The target is Endonuclease IV from Bacilli, possibly a single domain of it.

Target sequence: MEFIEQFLSKSDKEIVKFSREYGIDLTLEEVKRLRPLSERASITWLITGIPNSFLKEVESIIGKKKLKKLLKYMENY

Starting binder sequence: SPTNAEILEIAANANRKKHPIAHKILMEELKKMRKAKTKEEKIAVYRRVIRKFRENGIKLVGVVFIANLSIVKLEKQ

Computed backbone of the complex, before any changes:
């Protein structure tokens, strides 16, 4: 998925700009708080999918509306 | 830590029954990953998995996430 690859490869400021192009409007502070969560990815996600607890942590940072948009882009890219 | 071929094998095995189309795509690309010699060839395999999942409406977000992470790791080599 293009958004996930961009998030993992680009700087925080670049992601702020990139997210605006997709209508998600992530703030710099939201991106900074999301960055450490990306390090929690585990090989078990190949089997279980993304854990609900991880999605709830993302929701606590960016809110339900932005999370729903992000998930939609991750699925439809 | 698992190899790129092992990542695809784990993903394929996890989806054999519940996602036959995804399983087929992953097995086809696993064969190509086993033959891949350069990081660019390995990246191309992951990008094709992501593209084929998108084209077939496959919503295995955990697999897509790990594939994108693996691409970023390969790009850093």
């Amino acid at each position: 998925m293009e958004f996930i690859e961009q998030f993992l490869s680009k700087s925080d400021k670049e992601i702020v700009k990139f997210s605006r192009e997709y209508g998600i409007d992530l703030t710099l502070e939201e991106v900074k708080r999301l960055r450490p969560l990306s390090e929690r990815a585990s090989i078990t996600w190949l089997i279980t999918g993304i854990p609900n607890s991880f999605l709830k942590e993302v929701e606590s940072i960016i809110g339900k509306k932005k999370l729903k948009k992000l998930l939609k882009y991750m699925e439809n890219y | 830590s698992p190899t790129n071929a092992e990542i695809l094998e784990i993903a394929a095995n996890a989806n054999r029954k519940k996602h036959p189309i995804a399983h087929k795509i992953l097995m086809e690309e696993l064969k190509k990953m086993r033959k891949a010699k350069t990081k660019e060839e390995k990246i191309a395999v992951y990008r094709r998995v992501i593209r084929k999942f998108r084209e077939n409406g496959i919503k295995l977000v955990g697999v897509v996430f790990i594939a994108n992470l693996s691409i970023v790791k390969l790009e850093k080599q």

All structures and binding outcomes here are computed predictions, not measurements.

## Candidate 1: I7->Y

Q: The binder's I7, in helix 1, rests against the target's I43 and L46. What does I7->Y do to predicted affinity?

A: Lowers it sharply. The binder can no longer be placed reliably on the target, perhaps because tyrosine is too bulky and polar for this aliphatic patch. The starting design stays.

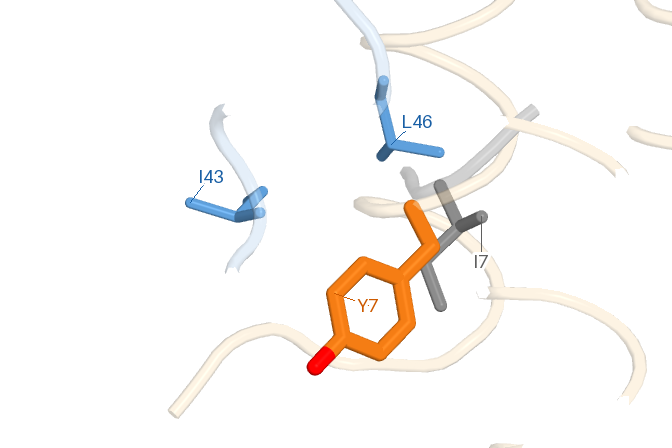
I7->Y beside target I43 and L46, with the old side chain gray, the new one orange and target residues blue. Only one of the repeated predictions is pictured each time, with dashes for its possible hydrogen bonds; the discussion ignores those that don't recur across predictions.

## Candidate 2: R54->E

Q: In binder helix 3, R54 lies against target Y77. Is the R54->E variant expected to bind worse?

A: Yes, worse, and it is dropped. No dependable binding arrangement emerges. Glutamate is shorter and negative, so it probably cannot lie along an aromatic ring as favorably as arginine does.

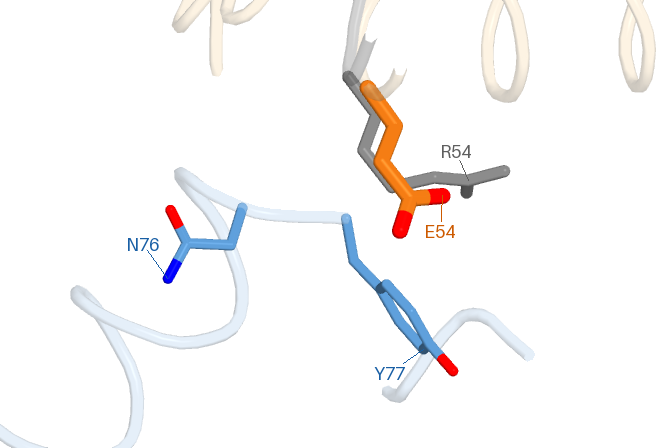
R54->E near target N76 and Y77.

## Candidate 3: R47->V/F65->M/I66->R

Q: Binder R47, in helix 3, forms a salt bridge with target E5. In helix 4, F65 contacts target I4, A41, W45 and M74, while I66 meets target W45 and L46. Would R47->V/F65->M/I66->R be a predicted step backward?

A: Yes, a large one, leaving the binder's placement uncertain. Removing a charge pair, losing an aromatic ring and putting charge on a hydrophobic patch could each contribute. None is kept.

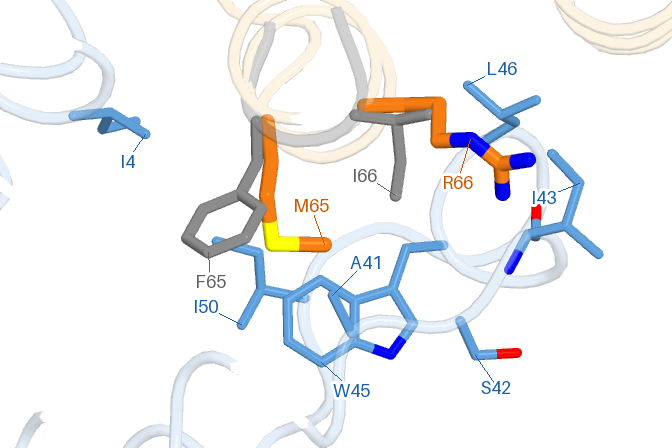
F65->M and I66->R, laid onto the earlier design's pose, near target I4, A41, W45 and L46.

## Candidate 4: V61->L

Q: Binder V61, in helix 4, touches target I50, M74 and E75. What does V61->L do to modelled affinity?

A: Raises it, making this the best design so far. Leucine meets the same target residues, and its extra reach probably fills the space among them more snugly.

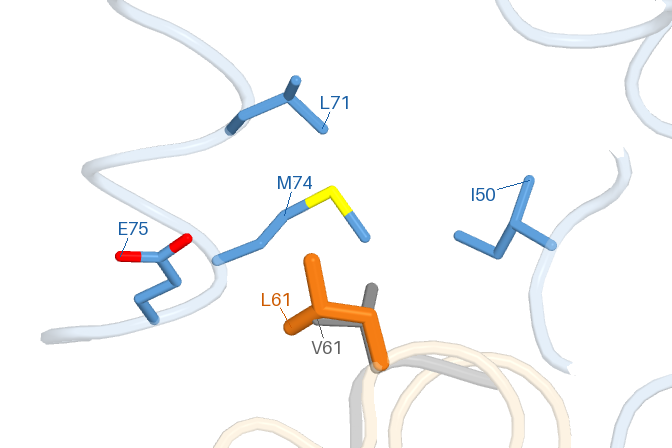
V61->L among target I50, L71, M74 and E75.

## Candidate 5: A14->G/L61->Q/E75->Q

Q: Binder A14, in helix 1, touches target I47, and L61 meets target I50, M74 and E75. The binder's own E75, in helix 4, sits near the similarly charged target E5. Is A14->G/L61->Q/E75->Q predicted to bind worse?

A: No, about equally, so it is not adopted. G14 only grazes target I47, Q61 loses target M74, and binder I7 and I66 lose target I43 and W45, respectively. However, binder Q75 hydrogen-bonds to target E5, and binder N15 to the backbone of target L46. Gains and losses may cancel.

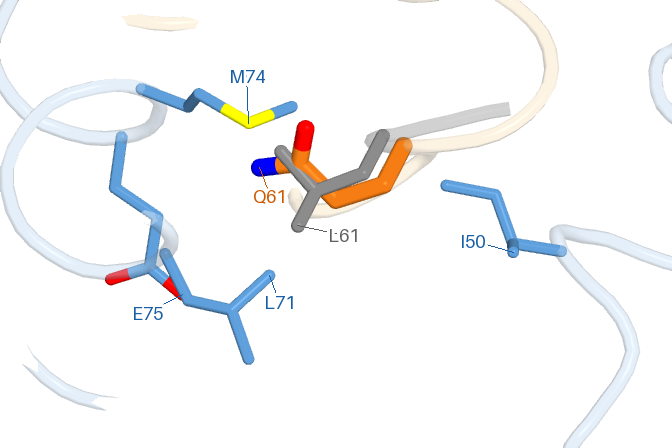
L61->Q beside target I50, L71, M74 and E75.

## Candidate 6: R47->K/F65->S/L69->A

Q: Binder R47 pairs with target E5, F65 nestles against target I4, A41 and W45, and L69, in helix 4, touches target L8. Would R47->K/F65->S/L69->A set the binder back?

A: Yes, predicted binding worsens greatly, and the mutations are discarded. No trustworthy complex emerges. Lysine preserves the charge, so shrinking two hydrophobic side chains seems the likelier cause, though no mutation is tested alone.

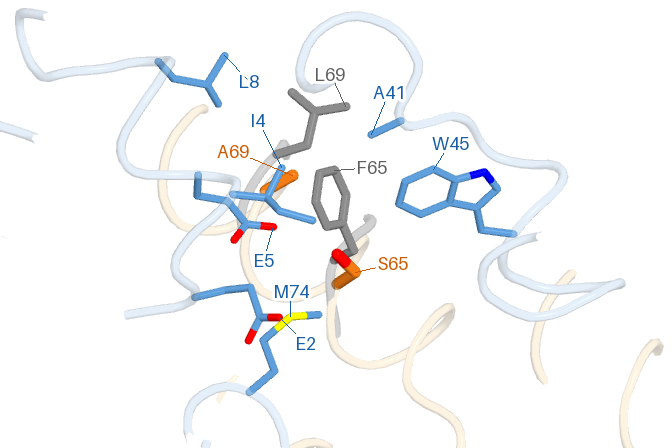
F65->S and L69->A facing target I4, L8, A41, W45 and M74.

## Candidate 7: E75->Q

Q: Binder E75 still lies close to the negative target E5. What does E75->Q alone do to computed affinity?

A: Raises it, and Q75 joins L61 in the best design so far. Glutamine hydrogen-bonds to target E5, plausibly turning repulsion into attraction with little change in size. The gain comes despite a lost salt bridge between binder K59 and target E75.

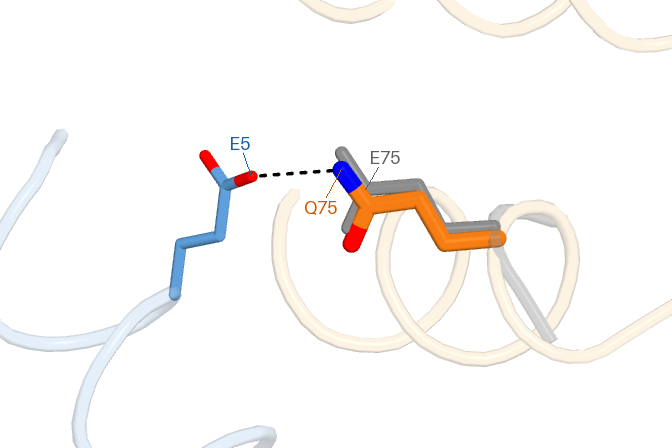
Binder E75->Q next to target E5.

## Candidate 8: H19->N/I21->A/K76->R

Q: Binder H19, in a loop, and I21, in helix 2, have no stable target contact, while K76, in helix 4, brushes target L8. Is H19->N/I21->A/K76->R expected to bind worse?

A: No, about equally, and it is set aside. N19 and A21 remain without steady partners. R76 hydrogen-bonds to the backbone of target L8, and binder R54 picks up target N76, but these contacts bring no clear net benefit.

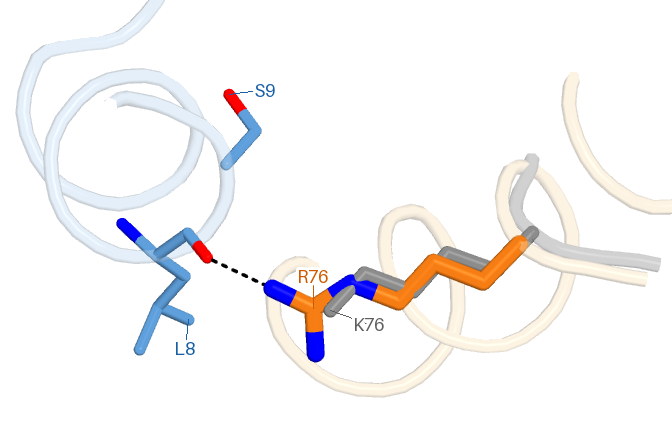
K76->R near target L8 and S9.

## Candidate 9: L61->K

Q: Binder L61 sits against target I50, M74 and E75. Would L61->K be a step backward?

A: Yes, modelled binding worsens, so leucine stays. Lysine touches target I50, L71 and E75 and forms a salt bridge with that glutamate, but loses target M74. This largely nonpolar site seems to value hydrophobic fit above a charge pair.

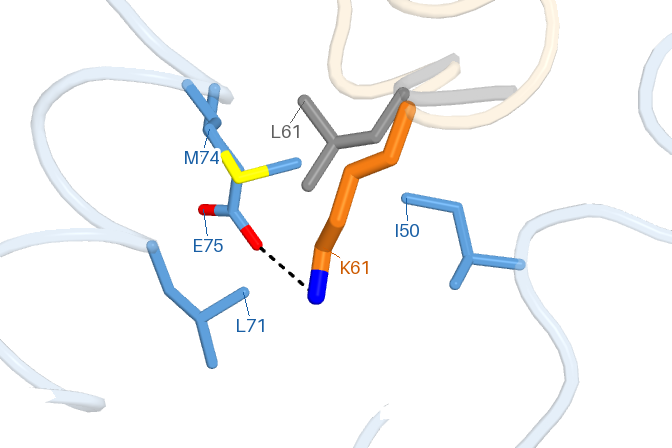
L61->K among target I50, L71, M74 and E75.

## Candidate 10: A67->L

Q: Binder A67, in helix 4, makes no lasting contact with the target. What does A67->L do to predicted affinity?

A: Raises it, and the mutation is carried forward. L67 has no steady target partner either, yet binder F65 gains target L8 and M74, and binder N68 hydrogen-bonds to the backbone of target E5. Binder K59 and V72 lose their packing against target E75 and E5, respectively. The effect is probably indirect, perhaps a change in how helix 4 is seated.

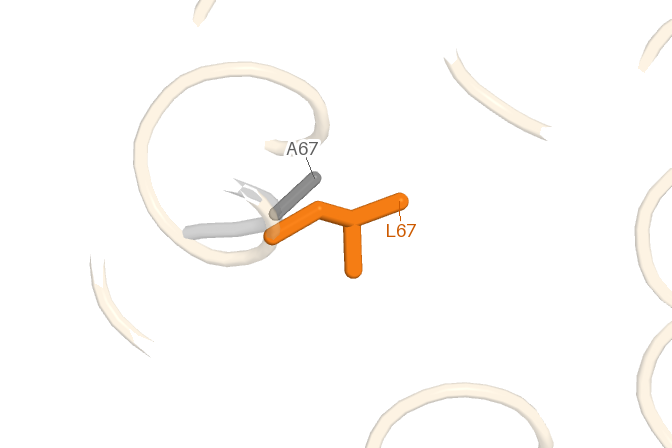
A67->L, with no target residue close enough to be drawn.

## Candidate 11: F65->W

Q: Binder F65 now contacts target L8, A41, W45 and M74. Is the F65->W variant predicted to bind worse?

A: Yes, worse, so phenylalanine remains. Tryptophan keeps target W45 and M74 but trades L8 and A41 for I4 and S38. Binder R54 gains a hydrogen bond to the target backbone, while K59 and N68 lose theirs and I71 leaves target E5. The larger ring may nudge helix 4 out of position.

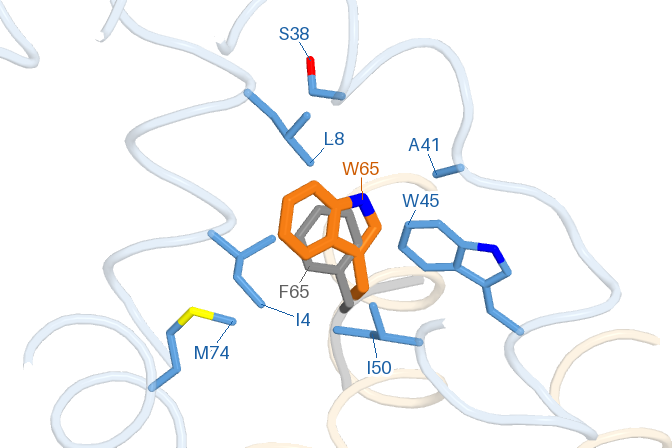
F65->W amid target I4, L8, S38, A41, W45 and M74.

## Candidate 12: G62->T

Q: Binder G62, in helix 4, lightly touches target W45, G49 and I50. Would G62->T be a step backward?

A: Yes, computed binding weakens, and glycine is retained. Threonine presses against target W45 and I50, but binder I7, A14 and L61 lose target L46, I47 and I50, respectively. A side chain here probably props the surfaces apart.

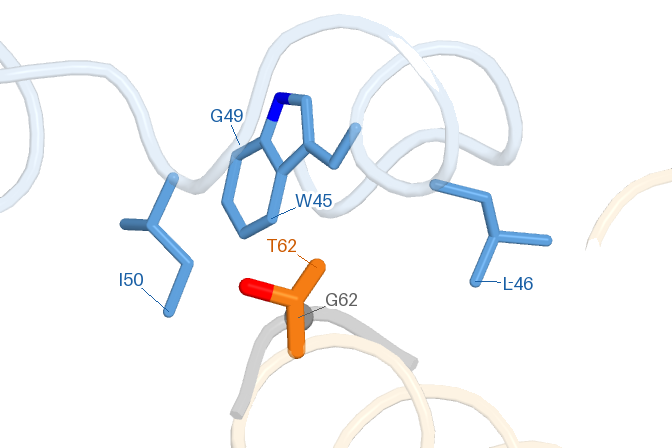
G62->T beside target W45, L46, G49 and I50.

## Candidate 13: A11->I

Q: Binder A11, in helix 1, just reaches target L46. What does A11->I do to expected affinity?

A: Lowers it greatly, so alanine stays. Isoleucine makes fuller contact with target L46, but binder I7 loses target I43 and L46, and binder I10 loses target I47. The added bulk appears to lift its neighbors off the target.

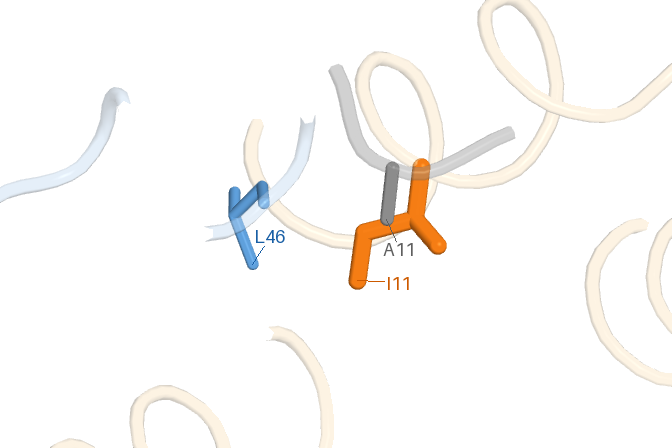
A11->I next to target L46.

## Candidate 14: V63->F

Q: Binder V63, in helix 4, leans on target L46. Is the V63->F variant modelled to bind worse?

A: Yes, worse, and it is dropped. Phenylalanine still touches target L46, but binder I7 no longer does. Several binder side chains share this leucine, and enlarging one may crowd out another.

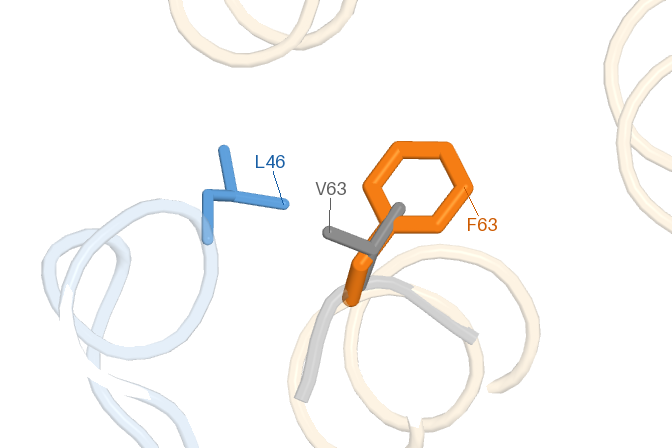
V63->F beside target L46.

## Candidate 15: P2->I

Q: Binder P2, in the loop before helix 1, rests on target I43. Would P2->I set the binder back?

A: Yes, predicted binding worsens, so proline remains. Isoleucine keeps target I43, binder I50 and N68 gain target E2, and binder K59 regains target E75. However, F65 loses target L8 and M74, and N68 loses its hydrogen bond to the backbone of target E5. Proline's rigidity may help orient the binder, though the local contact does not explain the result.

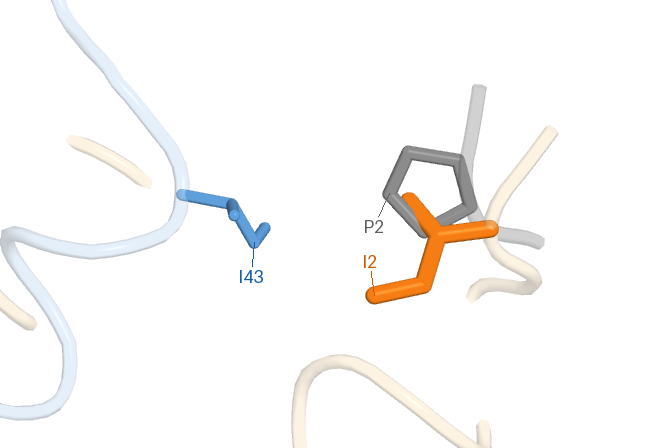
P2->I near target I43.

## Candidate 16: I21->A/K31->P/K76->R

Q: In the best design so far, binder I21 and K31, in helix 2, and K76, in helix 4, all lack steady target contacts. What does I21->A/K31->P/K76->R do to predicted affinity?

A: Raises it, and all three mutations are kept. R76 hydrogen-bonds to the backbone of target L8, binder K59 loses its bond to the backbone of target E75, and A21 and P31 have no stable target partners. The contacts do not fully explain the gain, since candidate 8 makes the same arginine bond without benefit. Proline might reshape helix 2, but its effect is not isolated.

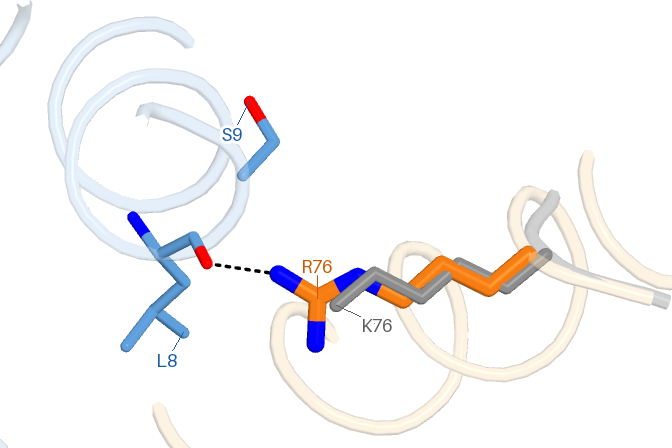
K76->R alongside target L8 and S9.

## Candidate 17: K17->R

Q: Binder K17, in a loop, has no persistent target contact. Is the K17->R variant expected to bind worse?

A: No, about equally, and it is not adopted. Arginine finds no steady partner either, so exchanging one positive side chain for another probably changes little.

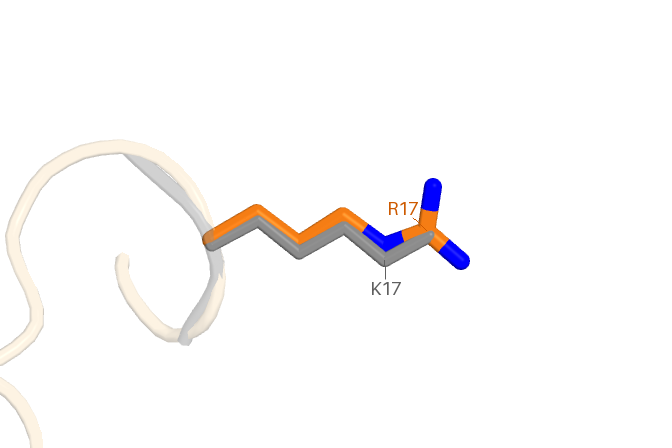
K17->R, with no target residue near enough to be drawn.

## What the predictions favor

The best design overall is candidate 16, carrying I21->A/K31->P/V61->L/A67->L/E75->Q/K76->R. It is predicted to bind far better than the starting design, and its interface is modelled with confidence.

Final binder sequence: SPTNAEILEIAANANRKKHPAAHKILMEELPKMRKAKTKEEKIAVYRRVIRKFRENGIKLLGVVFILNLSIVKLQRQ

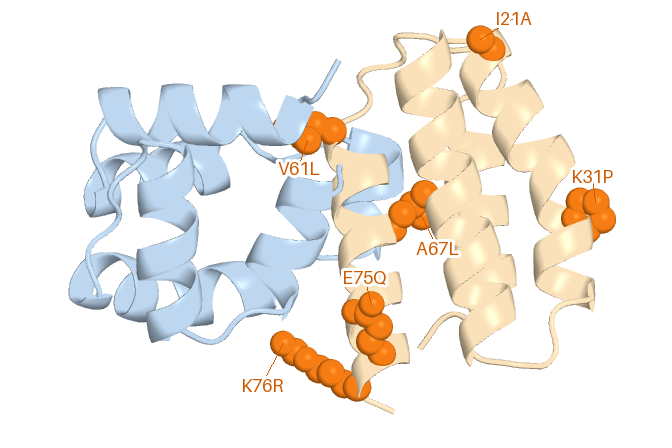
The whole final complex, with the target pale blue, the binder pale orange and side chains that differ from the start as orange spheres.

The predictions favor a closely fitted hydrophobic face on binder helix 4. Leucine suits position 61, against target I50 and M74, and phenylalanine suits position 65, among target L8, A41, W45 and M74. Binder V63, I66, L69 and V72 extend that face, while P2, I7, I10 and A14 cover target I43, L46 and I47. Leucine at binder position 67 seems to help indirectly.

Around this core, the favored design offers target E5 positive or neutral polar partners, namely binder R47, N68 and Q75. It also keeps binder R54 against target Y77, and its R76 reaches the backbone of target L8, with uncertain benefit of its own.

The predictions argue against glutamate at binder positions 54 and 75, lysine at 61, isoleucine at 2, and stripping several hydrophobic side chains from helix 4. They also disfavor extra bulk at 7, 11, 62, 63 and 65, where a larger side chain tends to cost its neighbors their contacts.